The target was a nitroreductase family deazaflavin-dependent oxidoreductase from Myxococcia, or possibly one domain of it: MPNIRWLLALITRLHRFVYLKTGGRLGHRLGGQPMLLLHTVGRKSGQPRITPLLYVPDGDRWLVVASNAGDARPPAWWLNLREAGQGAIQVGRERHEVDARAADEAERPALWAKACAQYPNYATYEQRTERPIPVVVLTRRSA

The starting design was an 80-residue minibinder: DDDDFDEDKEFLLDAIVEFIRVTFRYVKEAKSSGREEFKEKFEEIIQQLIDLYVSFRNGADEESVLVKLYNIADKFVIII

Predicted starting complex, target first:
Amino acid sequence: MPNIRWLLALITRLHRFVYLKTGGRLGHRLGGQPMLLLHTVGRKSGQPRITPLLYVPDGDRWLVVASNAGDARPPAWWLNLREAGQGAIQVGRERHEVDARAADEAERPALWAKACAQYPNYATYEQRTERPIPVVVLTRRSA
Amino acid sequence: DDDDFDEDKEFLLDAIVEFIRVTFRYVKEAKSSGREEFKEKFEEIIQQLIDLYVSFRNGADEESVLVKLYNIADKFVIII
Repeated sequence: MPNIRWLLALITRLHRFVYLKTGGRLGHRLGGQPMLLLHTVGRKSGQPRITPLLYVPDGDRWLVVASNAGDARPPAWWLNLREAGQGAIQVGRERHEVDARAADEAERPALWAKACAQYPNYATYEQRTERPIPVVVLTRRSA
Repeated sequence: DDDDFDEDKEFLLDAIVEFIRVTFRYVKEAKSSGREEFKEKFEEIIQQLIDLYVSFRNGADEESVLVKLYNIADKFVIII
């Protein structure tokens, strides 16, 4: 598979640019999937990070899957988010402060099934790695 | 609002060029593996990107280019 990393880097940069530049008018859907921007702080650098992610709606919550496209290493955004326990998201034109946690063993099977129903490629990514893929639950922080 | 420092235009022009290069590699892979339908779809995307690049260099509106580029990227993601 040539250039998958180059493709992902290109699409990520373009997607982030478009989403930010248009204030969410564009970028909130890609490849037929709903997308959000996750705002975290780099755990080592202290620098702001903005990552476009597919999300799965779950009532008033948002699920994001830390698959790193099947890479055995966890994605940096999850490591940063786990360290802070909270972050912010942009969903379309709206911004929300969120608490973040990994789904526990009791709830993960149902949430994983829901994610795979929306984006079947997650099941393929699970086959590529022996590490459990976290399902991250984002919950809106109330005023 | 200074046009001499249009970093967004430079970003978009660079992204289009990089996109053409990446898509061309997908054309080569599809050709070598005999997948003619995919080869044709990727070739169509390259033509759209070339046309977009030329139009942008010739003064096309930046927002219209941004919209078109994003729509091309969306189409690409659906193909793969």

The site lay at the target's N-terminus, along a helical stretch and the loop after it. The helical part offered a greasy surface that included Leu7, Leu10, Leu14, Phe17 and Val18, with positively charged Arg13 and Lys21 alongside. The loop added Arg25, Leu26, Gly27, Arg29, Leu30 and Gly31. The binder met this surface with its first and third helices.

Every binding outcome here rests on computed structures of the interface, and neither structures nor outcomes were measured. Each variant was compared with the reference, the best design up to that point.

## Variant 1: Tyr70Thr

Replacing Tyr70, in the binder's third helix, with threonine brought a large predicted loss. The tyrosine had rested against the target's His15, Val18, Gly27 and Leu30 and hydrogen-bonded to the backbone of Arg29. Threonine only grazed the target's Val18 and Leu26, and nearby binder Leu66 lost some of its packing too. A short side chain probably could not span the space between the target's helix and loop.

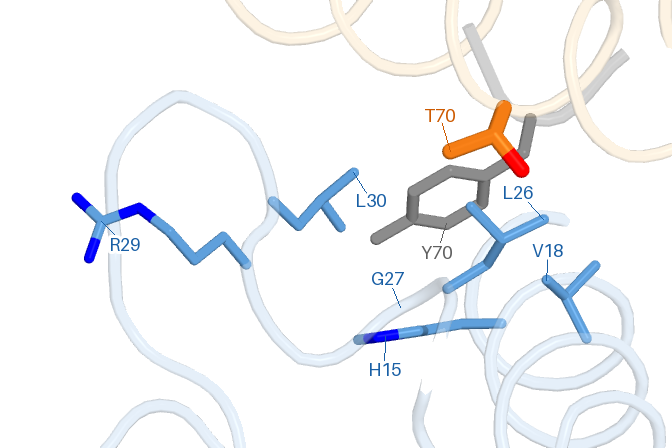
Tyr70Thr near the target's His15, Val18 and Leu30, with the old side chain in gray, the new one in orange and target residues in blue. The close-ups each come from a single predicted structure, whose polar contacts are dashed; some don't hold up in repeat predictions, and the text doesn't count them.

## Variant 2: Glu29Lys, Phe76Lys and Ile80Asn

The calculation strongly disfavored this trio. Binder Glu29, in the first helix, had touched the target's Pro2. Phe76, in the third helix, had packed against target Leu7, which Ile80 at the binder's tip also brushed. The variant could not be placed on the target with confidence, so there were no reliable new contacts to examine. Putting charged and polar groups beside a leucine may have been costly, but no single mutation could be blamed.

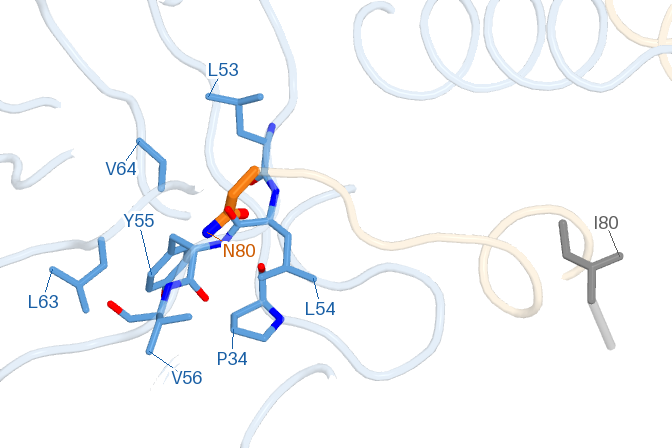
Ile80Asn, with the variant laid onto the earlier design's pose, near target residues including Pro34, Leu53, Tyr55 and Val64.

## Variant 3: Ala15Gln

Ala15Gln, in the first helix, gave a predicted gain. Alanine had made only glancing contact with the target's Leu10, whereas glutamine reached Arg13 and formed a hydrogen bond. An amide oxygen is a natural partner for arginine, and this bond may have outweighed the packing lost between binder Asp8 and target Lys21, and between binder Phe11 and target Leu14. The variant became the reference.

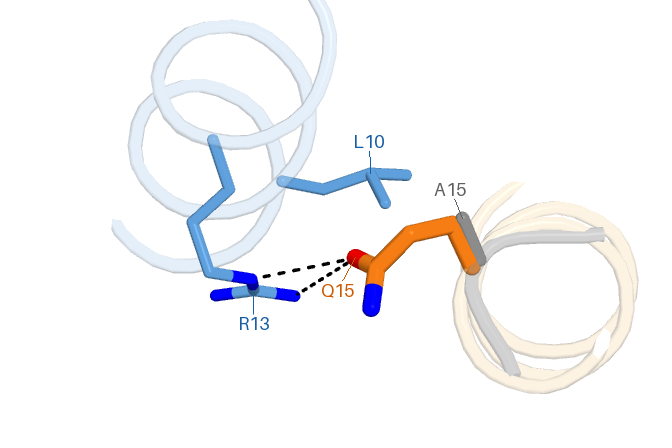
Ala15Gln beside the target's Leu10 and Arg13.

## Variant 4: Leu66Met

Methionine in place of Leu66, in the third helix, was favored by the calculation. In the reference, leucine lay against the target's Val18, Lys21 and Thr22; methionine lay against Phe17, Val18 and Lys21. Its flexible, unbranched chain may have let the helices settle together more closely, since binder Phe19 now reached target Ile11 and Leu14, and binder Phe11 reached Arg13.

The hydrogen bond from binder Gln15 to Arg13 disappeared, so it was evidently not a fixed feature of the interface. Met66 was carried forward along with Gln15.

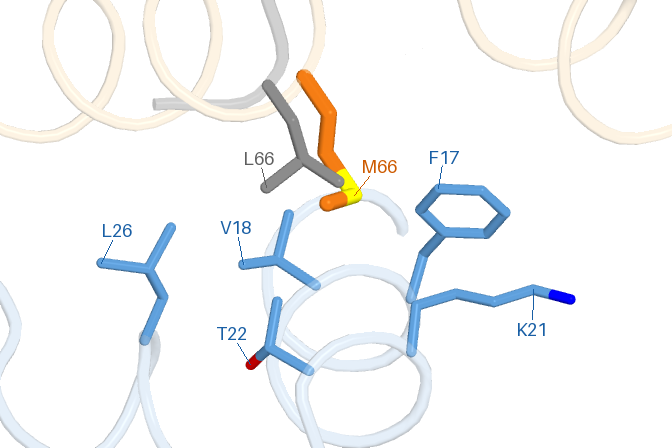
Leu66Met among the target's Phe17, Val18, Lys21, Thr22 and Leu26.

## Variant 5: Arg25Asp, Tyr26Leu and Tyr70Phe

Together, these mutations produced a predicted gain. In the binder's first helix, position 25 only skimmed the target's Asn3 as either arginine or aspartate, and position 26 moved from target Leu7 to Asn3 on becoming leucine. Binder Phe19 picked up Leu7, Glu29 hydrogen-bonded to Asn3, and Asp8 packed against Lys21 again, while Ile78 eased away from Gly31.

Phe70 kept the tyrosine's packing against target His15, Val18, Gly27 and Leu30 but gave up the hydrogen bond to Arg29. Set beside the threonine result, this suggested that the ring mattered more than the hydroxyl. The gain could not be assigned to any one mutation, and all three entered the reference.

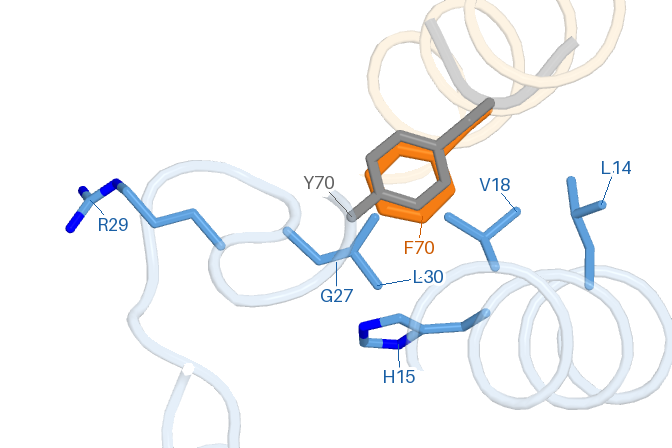
Tyr70Phe next to the target's His15, Val18, Gly27, Arg29 and Leu30.

## Variant 6: Leu69Val

Shortening Leu69 to valine, in the third helix, led to a predicted loss. Both side chains touched the target's Leu14, so the main differences lay elsewhere. Binder Phe19 lost target Ile11 and Leu14, and Val22 lost Trp6, although Gln15 gained Leu10. Valine branches close to the backbone and suits helices less well than leucine, which may have disturbed how the binder presented its first helix. The reference kept Leu69.

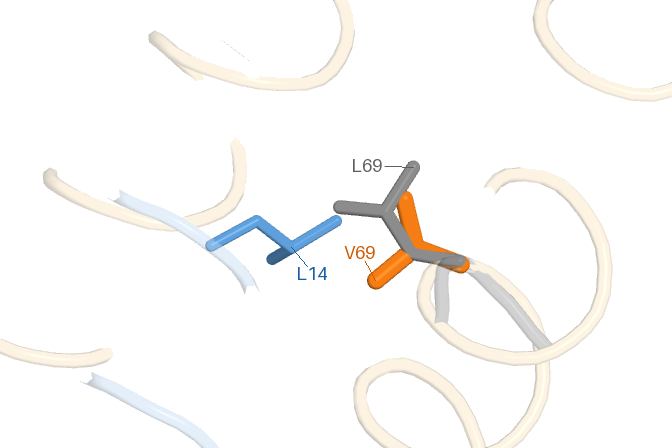
Leu69Val facing the target's Leu14.

## Variant 7: Phe42His, Glu63Ser and Leu69Ile

This combination was heavily disfavored by the calculation. Position 42, in the binder's second helix, had no lasting target contact before or after. Ser63, in the third helix, gave up the glutamate's salt bridge to the target's Arg25.

Ile69 still touched target Leu14, but binder Phe19 and Val22 lost the same contacts as with valine. Isoleucine also branches near the backbone, so shape may have mattered at position 69. Its share of the loss could not be separated from those of the other mutations.

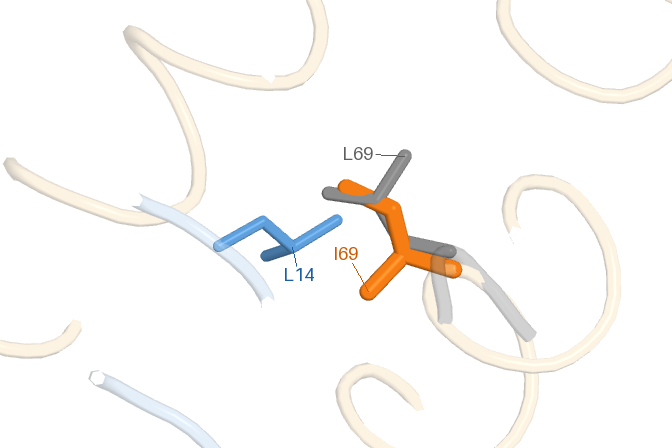
Leu69Ile against the target's Leu14.

## Variant 8: Phe70Gln

A large predicted loss followed from Phe70Gln. The ring's packing against target His15, Val18, Gly27 and Leu30 gave way to faint contacts with Val18, Leu26, Gly27 and Arg29. Across the interface, binder Phe19 lost Ile11, and Val22 lost Trp6 and Leu10. Glutamine is longer than threonine yet also fared badly, which pointed to a need for a broad, nonpolar face here.

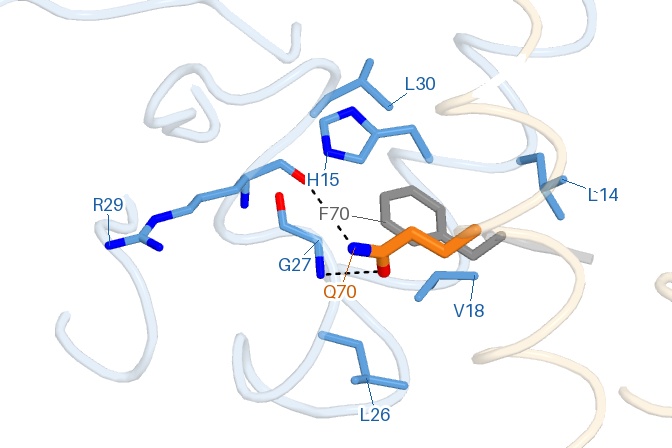
Phe70Gln near the target's His15, Val18, Leu26, Gly27, Arg29 and Leu30.

## Variant 9: Phe11Arg

The calculation disfavored arginine in place of Phe11, in the first helix. Phenylalanine had packed against the target's Arg13 and Phe17, and arginine kept only Phe17. Binder Gln15 gained contact with Leu14 and Glu18 formed a salt bridge to Arg13, but these did not make up the difference. An aromatic ring can lie comfortably against both another ring and an arginine, so it probably fitted better than an added positive charge.

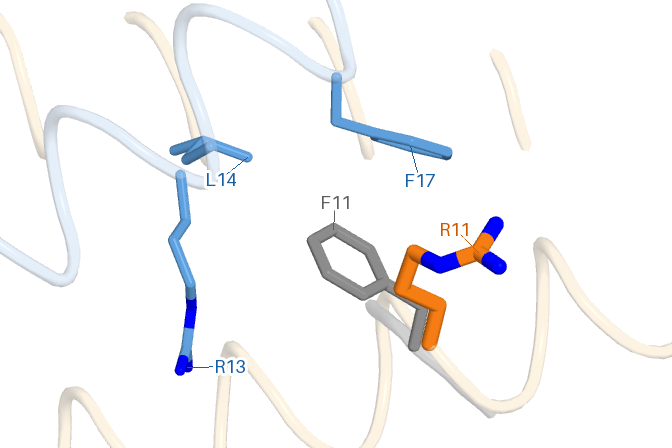
Phe11Arg beside the target's Arg13, Leu14 and Phe17.

## Variant 10: Ile78Val

Ile78Val, near the end of the third helix, left predicted binding about the same. Isoleucine had only just reached the target's Gly31, and valine made no consistent contact, so there was little to lose. A new hydrogen bond from binder Glu18 to target Trp6 brought no evident benefit, and the reference stayed as it was.

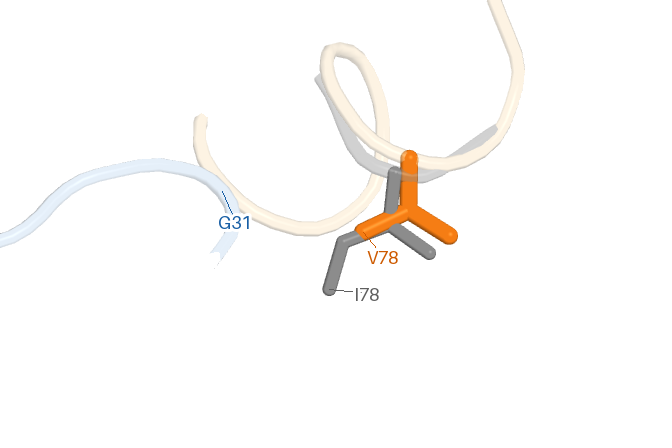
Ile78Val near the target's Gly31.

## Variant 11: Phe11Leu, Glu63Arg and Phe76Trp

The predicted loss from this set was large. Binder Leu11 scarcely reached the target's Phe17 and no longer packed on Arg13. Arg63 replaced the salt bridge to target Arg25 with a positive charge close to that same arginine. Trp76 kept Leu7 and added Ile11, and binder Gln15 gained Leu14. Charge repulsion and the missing ring at position 11 were plausible causes, while the tryptophan's own effect remained unknown.

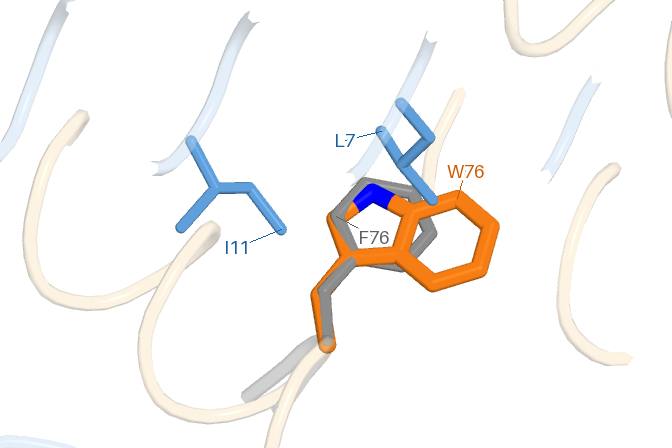
Phe76Trp against the target's Leu7 and Ile11.

## Variant 12: Glu44Ser

With Glu44Ser, the calculation saw no real change. This second-helix position made no persistent contact with the target as either residue, which probably explained why its charge was dispensable. The mutation was not kept.

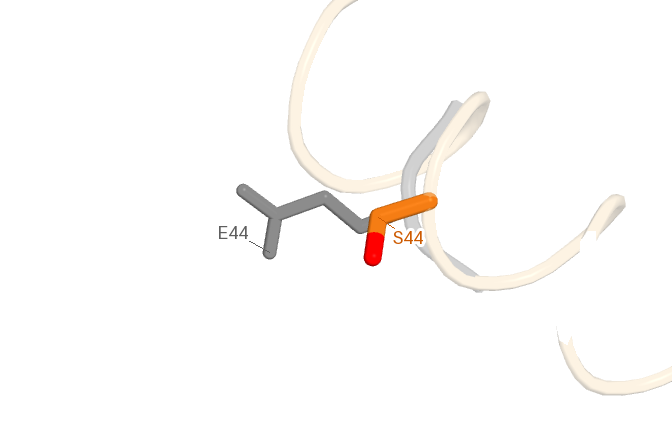
Glu44Ser, with no target residue close enough to be drawn.

## Variant 13: Lys9Arg

Swapping Lys9 for arginine in the first helix was neutral in the prediction. The charge was preserved, and neither side chain engaged the target steadily. Binder Ala73 lost contact with target Ile11, and Ile80 with Leu8, at no apparent cost. Lys9 remained in the reference.

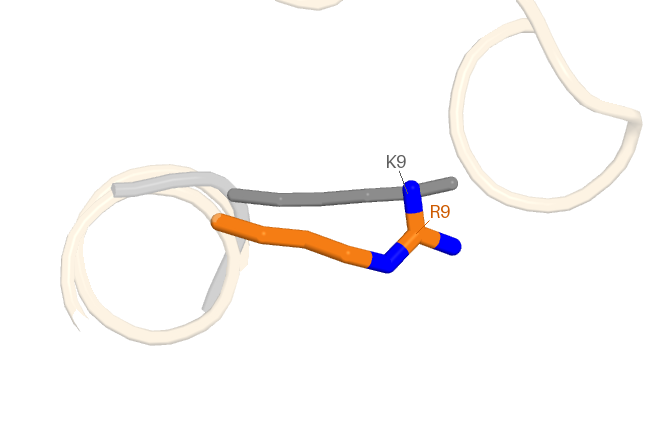
Lys9Arg, with no target residue within drawing range.

## Variant 14: Asp4Glu

Asp4Glu was neither favored nor disfavored by the calculation. It lengthened an acidic side chain in the binder's N-terminal loop, which found no regular partner on the target before or after. The reference kept its aspartate.

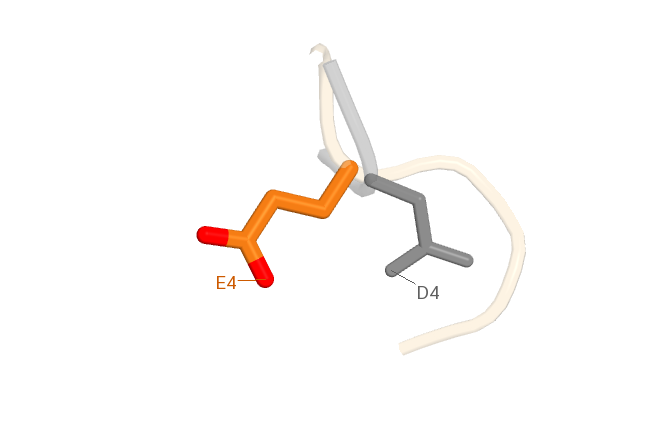
Asp4Glu, with no target residue near enough to appear.

## Variant 15: Phe42Tyr

Adding a hydroxyl through Phe42Tyr made little difference to predicted binding. Neither ring held a contact with the target from the second helix, and the loss of packing between binder Met66 and target Thr22 was tolerated. This conservative swap was not retained, and it did not settle whether the earlier histidine had been harmless.

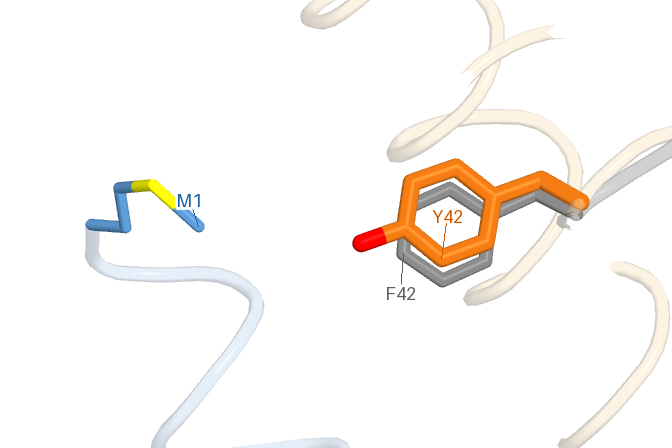
Phe42Tyr with the target's Met1.

## Variant 16: Val67Gly, Asp74Phe and Val77Ile

These third-helix mutations came with a large predicted loss. Position 67 remained in marginal contact with the target's Leu26, though glycine tends to destabilize a helix. Phe74 packed against target Leu30 and Gly31 but could not reproduce the aspartate's hydrogen bond to the Gly31 backbone. Ile77 kept Ile11 while losing the valine's contacts with Leu30 and Gly31.

Binder Met66 gained target Leu26, but Phe11 lost Arg13, and Phe19 lost Ile11 and Leu14. A looser hold on the loop, a less stable helix, or both could have been responsible.

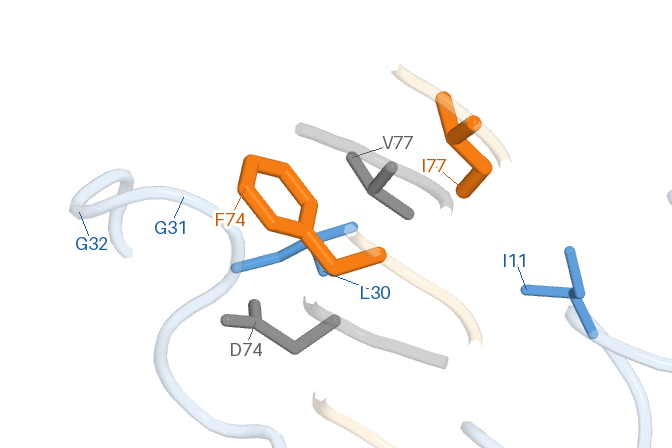
Asp74Phe and Val77Ile beside the target's Ile11, Leu30, Gly31 and Gly32.

## Variant 17: Asp25Tyr

Asp25Tyr, in the binder's first helix, yielded neither a predicted gain nor a loss. Aspartate had brushed the target's Asn3, while tyrosine packed against Trp6. An added aromatic contact at the rim was apparently not enough to matter, and Asp25 stayed.

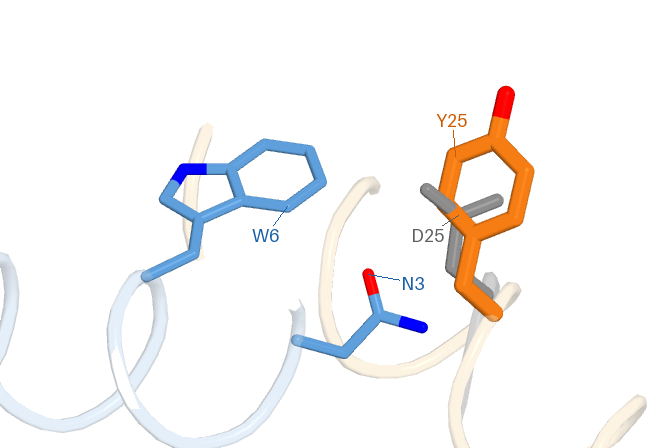
Asp25Tyr near the target's Asn3 and Trp6.

## The final design

The best design overall was variant 5: DDDDFDEDKEFLLDQIVEFIRVTFDLVKEAKSSGREEFKEKFEEIIQQLIDLYVSFRNGADEESVMVKLFNIADKFVIII

It carried Ala15Gln, Arg25Asp, Tyr26Leu, Leu66Met and Tyr70Phe. The calculation strongly favored it over the starting design, and its interface was predicted with confidence.

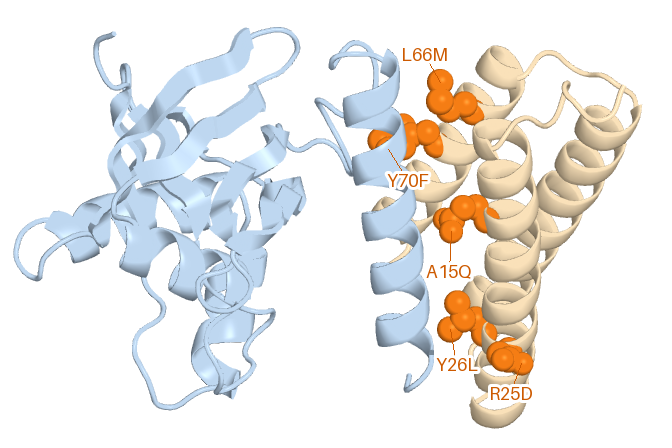
The whole final complex, with the target in pale blue, the binder in pale orange and side chains that differ from the start as orange spheres.

## What this target wants from a binder

The predictions favored a continuous nonpolar face against the target's N-terminal helix. The clearest preference was for an aromatic ring at binder position 70, covering target His15, Val18, Gly27 and Leu30. Single mutations also supported phenylalanine over arginine at 11, methionine over leucine at 66, leucine over valine at 69, and glutamine over alanine at 15, although the glutamine's hydrogen bond did not persist. Binder Phe19, Val22, Phe76 and Val77 extended this face along the target's stretch from Trp6 to Leu14, but were never tested individually.

Around that core, the favored design paired binder Asp8 with target Lys21, Glu63 with target Arg25, and Asp74 with the backbone of Gly31. Evidence for keeping the latter pairs came only from combined mutations, and Asp8 was never varied.

The calculation argued against threonine or glutamine at binder position 70, arginine at 11 and branching near the backbone at 69. More tentatively, it warned against positive charge at 63 or 76 and glycine within the third helix. The single mutations tried at 4, 9, 25, 42, 44 and 78, all peripheral or away from the interface, left predicted binding essentially unchanged.